Researcher: The target is a phosphoribosyl transferase from Archangiaceae: MSTPFRHRTEAGEMLARLLSHLAGREDITVRALPPGGVPVAFEVARALEAPLDLAVVQPILHTMGAPGREVTLGLLGYPAAMQLHDATLNALNLSDEALDHAIACARQQLRQRVRAMRPSAPALSVEGRTVVVVDDGTAAGVALRRAAGLLRRAGARALVAAVPVGAKEGLRLLASEFEEVVCCSRPEPFVAVPEWYESYPEVTDAQVRELLSRAWNRGMPRETSEGCR

The starting nanobody, numbered sequentially like the target, is: EVQLVESGGGLVKPGGSLRLSCAASGFTLSRRLLAWFRQAPGKEREFVSAIFGLGGTKYADSVKGRFTISRDNAKNSLYLQMNSLRAEDTAVYYCAASEIVSFIGYSEAWDVWGQGTLVTVSS

Co-folded model of the target and the binder:
């Protein structure tokens, strides 16, 4: 069994070595599940010389009859994609107005989350690309599978799930949604993601923004600012 | 029952060619990490070649340019074409499969193993 990673940077460096068969491909793009996936994905994107951006998933929620009960009607994604859960919608028989309200609320929440974590820049398209979706670990695979569904709807040609550590059951579930599943360690017993890191600090919105900015600048010559006078 | 079964081993002269096959039953090989390993008498098992779910390949330095790994999803089979064989290629050859890409040199990285097929390169 593997020893715990010291921190997310080390985990990302080790994960990147398992992705070397993808290095140099022009169609590769890396998407981080924020916030914890971003430091890991930064190292992966650097090693693959591939673009880095976020994959943010926002549930579309509706409050059911009992107070405090919520049901998920679907998912919204950054970059823009929507997946409605038709069976749930049919079972609930919601008015068009109730559905539109839930979607509008989810869109506002998604915009606020993206603005907090991401510098202003056009979203990089996933259309026709092989997307490497990265998190710092996974227990049940839920976040990665939700992201997979949205990225397919956004036009991704192929999906790779990549995490430094994961529970065996959750990783197996990913295999049906992703063309490749890449993982450094599959400990048994798993327990929880934080147990596999010696240092597991909160990743702040400011840190996410800093890492994205660094990733976006790594391929640009600094003296090419002709428009700057 | 989940199984991998190798075939195609045998005796061949130096410079000759041989094609190994590995048939899967009880599961599909598509989109899996698949590999060939070999173990010569008295030596540790060593990596020969791998093919990834998206089609990428890797080869050990000792076999690059001589061996070719491939997969036939319709026949649920993995192949190793071995050309320009040498005495040092004499070994039992094993196929292996995993759903998860991990460090390929560790035996824990592989979920399923075949029983092996003997290749002897001799005059």
């Amino acid at each position: 069994m593997s020893t715990p990673f010291r921190h997310r940077t080390e985990a990302g460096e080790m994960l990147a070595r398992l992705l070397s068969h993808l290095a140099g491909r022009e169609d590769i793009t890396v998407r981080a599940l924020p916030p914890g996936g971003v430091p890991v994905a930064f190292e992966v994107a650097r090693a693959l010389e591939a673009p880095l951006d976020l994959a943010v998933v926002q549930p579309i929620l509706h409050t059911m009859g009992a107070p405090g009960r919520e049901v998920t009607l679907g998912l919204l994604g950054y970059p823009a994609a929507m997946q409605l859960h038709d069976a749930t919608l049919n079972a609930l028989n919601l008015s068009d107005e109730a559905l539109d309200h839930a979607i509008a609320c989810a869109r506002q929440q998604l915009r606020q989350r993206v603005r907090a974590m991401r510098p202003s820049a056009p979203a990089l398209s996933v259309e026709g690309r092989t997307v490497v979706v990265v998190d710092d670990g996974t227990a049940a695979g839920v976040a990665l599978r939700r992201a997979a569904g949205l990225l397919r709807r956004a036009g991704a040609r192929a999906l790779v799930a990549a995490v430094p550590v994961g529970a065996k059951e959750g990783l197996r579930l990913l295999a049906s949604e992703f063309e490749e599943v890449v993982c450094c360690s599959r400990p048994e017993p798993f327990v929880a993601v934080p147990e596999w890191y010696e240092s597991y600090p909160e990743v702040t919105d400011a840190q996410v923004r800093e890492l994205l900015s660094r990733a976006w600048n790594r391929g640009m010559p600094r003296e090419t600012s002709e428009g700057c006078r | 029952e989940v199984q991998l079964v190798e075939s195609g081993g045998g005796l061949v002269k130096p410079g000759g060619s041989l094609r190994l096959s590995c048939a899967a039953s009880g599961f599909t090989l598509s989109r899996r990490l698949l590999a060939w390993f070999r173990q010569a008498p008295g030596k540790e098992r060593e990596f020969v070649s791998a093919i990834f779910g998206l089609g990428g390949t890797k080869y050990a330095d000792s076999v690059k340019g001589r061996f070719t790994i491939s997969r036939d999803n319709a026949k649920n089979s993995l192949y190793l074409q071995m050309n320009s064989l040498r005495a040092e290629d004499t070994a039992v050859y094993y196929c292996a499969a995993s759903e998860i890409v991990s460090f390929i040199g560790y035996s824990e990285a592989w979920d399923v193993w075949g029983q092996g097929t003997l290749v002897t390169v001799s005059s």

Modeller: All structures here are modelled, and their effects on binding are computed rather than measured.

Researcher: Round 1 makes F52->Y in the binder's CDR2 and S102->G in CDR3. F52 rests against target H21, and S102 hydrogen-bonds to the backbone of target C183. What happens?

Modeller: Predicted binding is stronger, and this becomes the incumbent. Y52 still meets H21, while G102 only grazes target L18 and C183. The serine's bond seems dispensable, though either substitution could supply the gain.

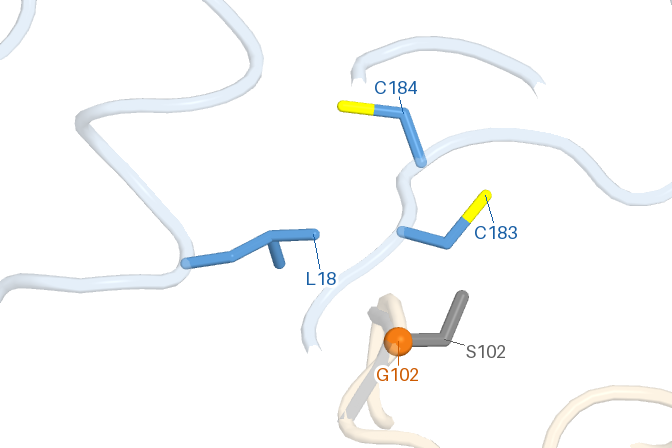
S102->G is shown with target L18, C183 and C184, with the old side chain gray, the new one orange and target residues blue. These views use one predicted model apiece and draw its polar contacts as dashes; the text goes by what most predictions agree on, which may be fewer bonds.

Researcher: Round 2 pairs R31->S in CDR1 with G53->R in CDR2. R31 touches target E179 and hydrogen-bonds to the backbone of target A175; G53 brushes target E180.

Modeller: Predicted binding is about the same, so the incumbent stays. S31 has no lasting contact, while R53 lies against E179 and hydrogen-bonds to its backbone. One arginine may make up for the other at this acidic patch.

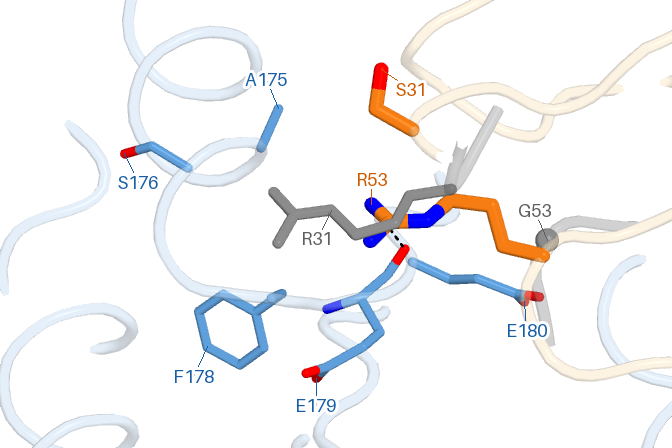
G53->R and R31->S appear with target A175, E179 and E180.

Researcher: Round 3 tries Y52->I and V101->I. Y52 contacts target H21. V101, in CDR3, sits against target E180 and V182 and pairs its backbone with target V181 and C183.

Modeller: Predicted binding is far weaker, and neither is kept. I101 preserves the valine's contacts, but I52 leaves H21, and binder R31 and L54 lose their packing against target E179. That suggests the missing aromatic ring is the problem.

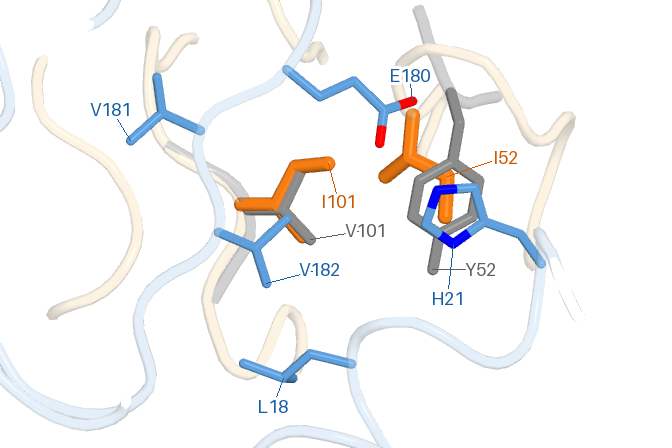
V101->I and Y52->I are drawn with target H21, E180, V181 and V182.

Researcher: Round 4 makes F103->L and D111->A in CDR3. F103 nestles against target M14, L18 and C184, and D111 forms a salt bridge with target R186.

Modeller: The pair is dropped, with much weaker predicted binding. L103 only skims L18 and C184, and A111 makes no stable contact. Reduced hydrophobic packing, the lost charge pair or both could be responsible.

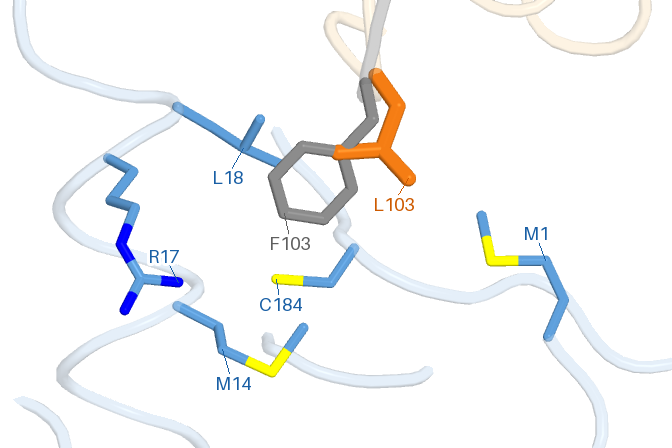
F103->L is shown among target M14, L18 and C184.

Researcher: What about R31->H and L54->R in round 5? Both old residues touch target E179. R31 also bonds to target A175, while L54, in CDR2, contacts target E180 and hydrogen-bonds through its backbone to target R25.

Modeller: Binding is predicted to be far weaker, so the incumbent holds. The variant cannot be placed reliably, leaving its contacts unknown. An arginine near target R25 might be repelled, but that is conjecture.

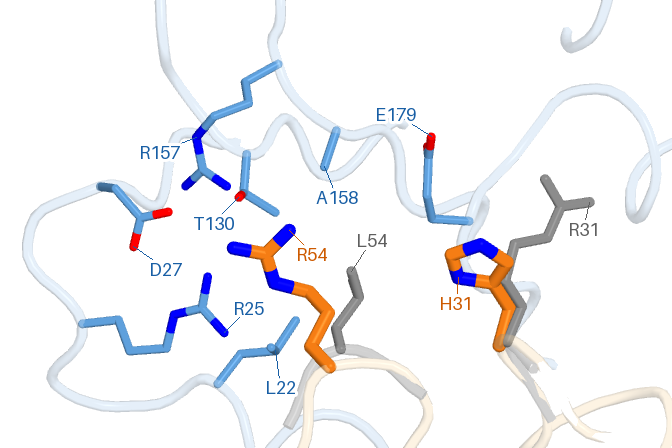
L54->R and R31->H are laid onto the earlier design's pose, with target R25, A158 and E179.

Researcher: Round 6 combines G55->P in CDR2 with S98->G in CDR3. G55 lightly touches target H21, as S98 does target R186.

Modeller: Predicted binding is again much weaker, and both are discarded. No dependable pose emerges. Proline restricts a backbone and glycine loosens it, so either might disturb its loop's shape.

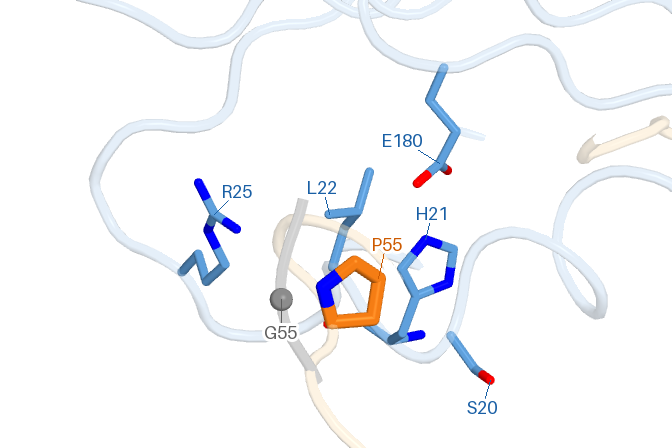
G55->P is overlaid on the earlier design's pose beside target S20, H21 and R25.

Researcher: Round 7 brings G56->A in CDR2 together with V101->I. G56 has no regular contact, and V101 runs along the target strand from E180 to C183.

Modeller: Stronger predicted binding makes this the incumbent. A56 now reaches target H21, I101 keeps the strand pairing, and the backbones of binder G53 and L54 gain hydrogen bonds to E180. L54 loses its bond to target R25, and binder R31 nears the like charge of target R152. The added nonpolar bulk plausibly improves the fit. With I101 tolerated here, Y52->I looks the likelier cause in round 3.

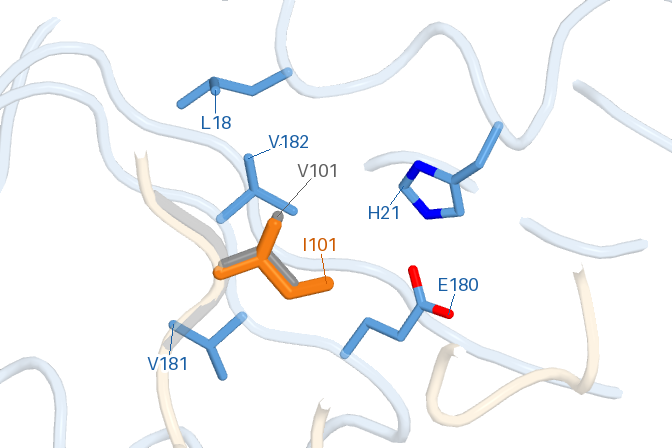
V101->I appears alongside target E180, V181 and V182.

Researcher: Round 8 makes G53->A, S98->A and E99->L. The G53 backbone bonds to target E180, and S98 now has no persistent contact. E99, in CDR3, forms a salt bridge with target R172 and touches target A175.

Modeller: Predicted binding comes out stronger, and all three carry forward. L99 lies against R172 and A175, A53 just brushes target E179 and E180, and A98 stays uninvolved. Binder Y52 gains contact with E180, and binder L54 with target A158. Leucine may suit the alanine and the arginine's hydrocarbon stem well enough to replace the salt bridge, though its effect is not isolated.

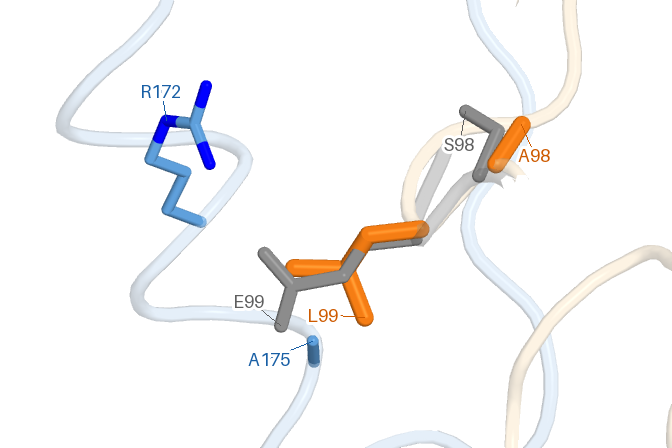
E99->L and S98->A are drawn with target R172 and A175.

Researcher: Round 9 tries A53->S and D111->A. A53 grazes target E179 and E180, while D111 has no steady partner on the target in this incumbent.

Modeller: Predicted binding is far weaker, and the pair is set aside. There is no trustworthy pose, and the old contacts do not explain the loss. D111->A also featured in round 4, so the aspartate might support CDR3's shape.

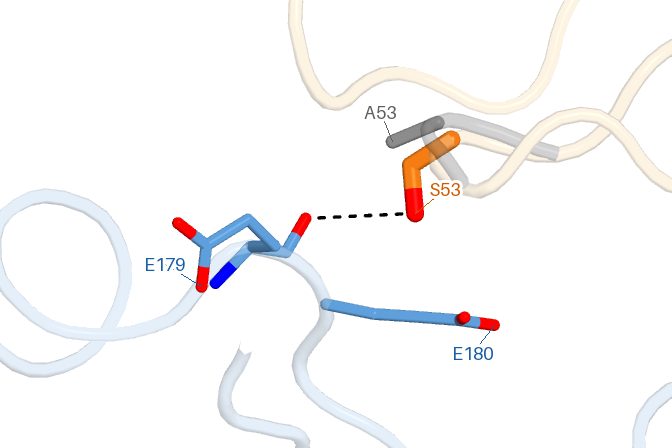
A53->S is shown beside target E179 and E180.

Researcher: Round 10 has K58->E in CDR2 and A109->S in CDR3. K58 hydrogen-bonds to target S20 and leans on target H21; A109 skims target R186.

Modeller: Little changes in predicted binding, and the incumbent remains. E58 retains only faint contact with S20 and H21, and S109 still skims R186. The lysine's contacts apparently contribute little.

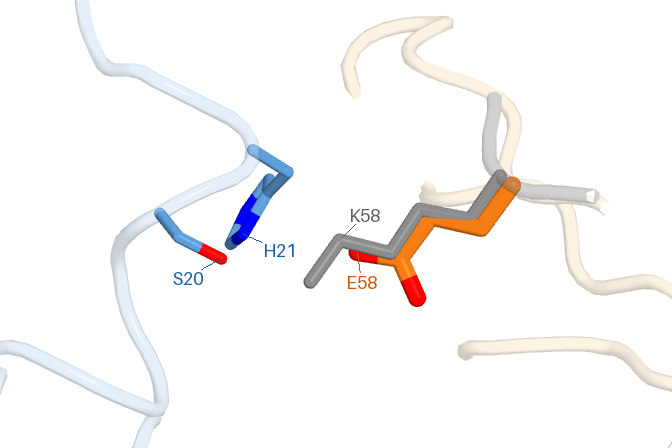
K58->E appears with target S20 and H21.

Researcher: Round 11 pairs F103->D with A109->S. F103 sits against target M1, M14, L18 and C184, and A109 is at the edge of target R186.

Modeller: Predicted binding is roughly level, so neither is adopted. D103 merely grazes L18, and S109 keeps the slight contact with R186. The contacts do not explain why losing so much packing costs so little, which cautions against calling F103 essential.

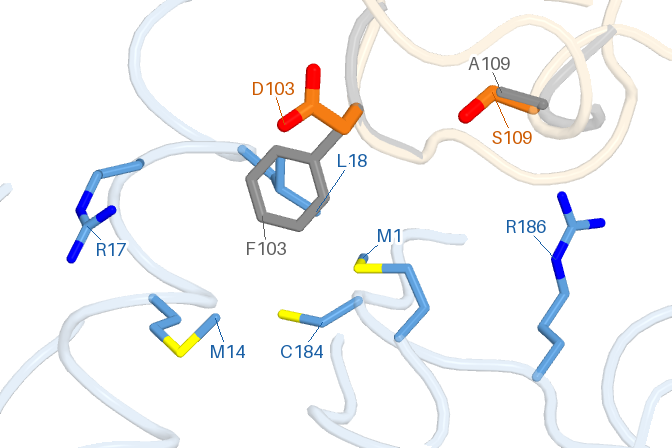
F103->D and A109->S are shown with target M14, L18, C184 and R186.

Researcher: Round 12 combines L54->T, F103->W and A109->S. L54 lies against target A158, E179 and E180, F103 covers the same hydrophobic patch, and A109 brushes target R186.

Modeller: This gives much weaker predicted binding and is not kept. The binder's placement is too uncertain to read contacts. A109->S appeared in two neutral rounds, so suspicion falls on the shorter, polar threonine or the bulkier tryptophan.

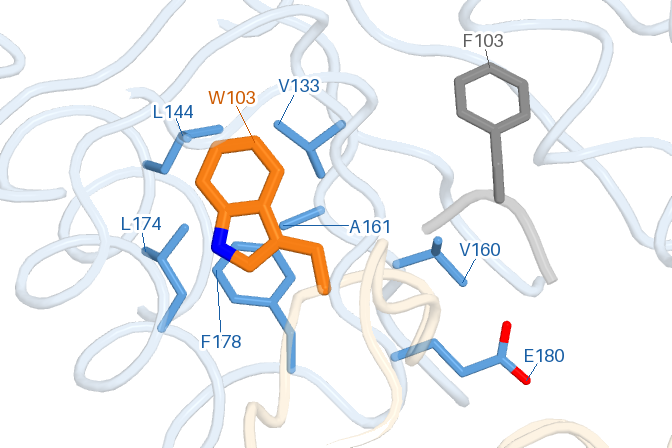
F103->W is laid onto the earlier design's pose, with target V160, L174, F178 and E180.

Researcher: Round 13 makes T28->S in CDR1 and W110->Y in CDR3. Neither old residue consistently touches the target.

Modeller: Predicted binding is essentially unchanged, and the incumbent stands. Neither new residue engages the target, as might be expected of conservative substitutions outside the interface.

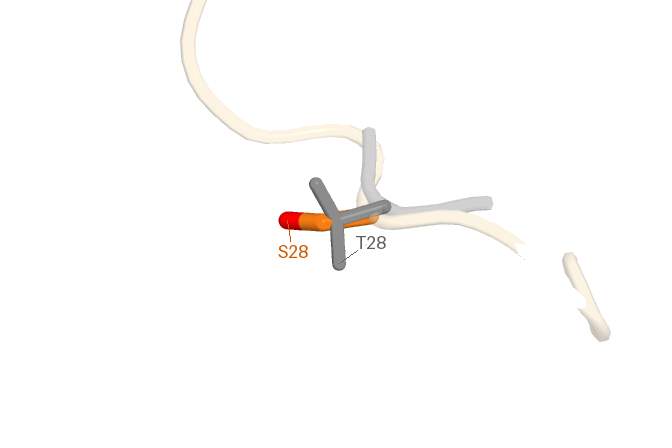
T28->S is shown with no target residue near enough to draw.

Researcher: Round 14 tries G102->Y and F103->I. G102 lightly meets target L18 and C183, and F103 contacts target M1, M14, L18 and C184.

Modeller: Binding is predicted to be far weaker, so both are dropped. Y102 presses against target C183 and R186, but I103 scarcely reaches L18. Binder L99 loses target R172, and binder I100 loses R186. Since aspartate was tolerated at 103, the tyrosine may be pushing the loop out of place.

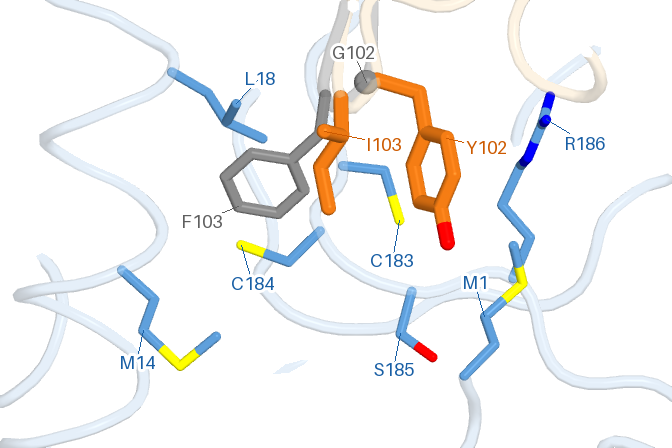
F103->I and G102->Y appear with target L18, C183, C184 and R186.

Researcher: Round 15 makes Y52->Q, I100->L and F103->L. Y52 touches target H21 and E180, I100 in CDR3 fits against target L171, V181 and R186, and F103 occupies its hydrophobic patch.

Modeller: Predicted binding is much weaker, leaving the incumbent in place. No convincing pose results. Removing two rings and altering the branching at 100 could spoil the fit, but the effects cannot be separated.

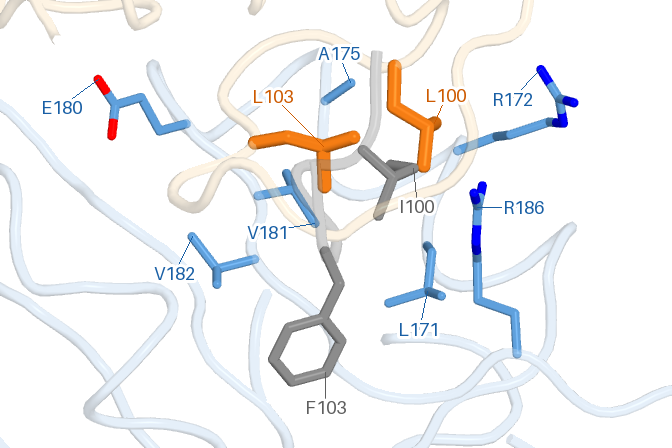
F103->L and I100->L are overlaid on the earlier design's pose, with target L171, V181 and R186.

Researcher: Which design is best overall?

Modeller: The incumbent from round 8, whose predicted binding is far stronger than the start's, with a confidently modelled interface. It carries F52->Y, G53->A, G56->A, S98->A, E99->L, V101->I and S102->G: EVQLVESGGGLVKPGGSLRLSCAASGFTLSRRLLAWFRQAPGKEREFVSAIYALGATKYADSVKGRFTISRDNAKNSLYLQMNSLRAEDTAVYYCAAALIIGFIGYSEAWDVWGQGTLVTVSS

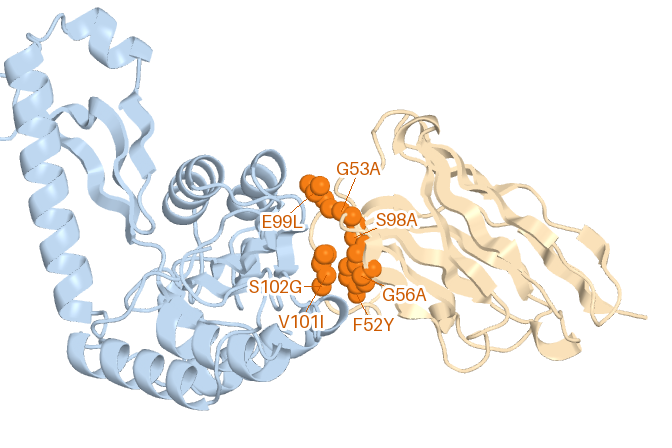
The whole final complex shows the target in pale blue and the binder in pale orange, with side chains that differ from the start as orange spheres.

Researcher: What does this target want from a binder?

Modeller: The predictions favor a hydrophobic CDR3 stretch along the target's strand. Binder I101 pairs its backbone with target V181 and C183, while aliphatic L99 and I100 cover the neighbouring helix. Binder position 102 seems best kept small. F103 covers the patch around target M14 and L18, although aspartate fares similarly.

In CDR2, they favor aromatic Y52 and small A56 against target H21, and nonpolar L54 against target A158, E179 and E180. In CDR1, positively charged R31 forms a salt bridge with target E179.

They disfavor variants that remove the ring at binder position 52, put polar or charged residues at 54, add proline at 55 or bulk at 102, or replace D111 with alanine. Each of those came with other substitutions, so the individual warnings remain inferences.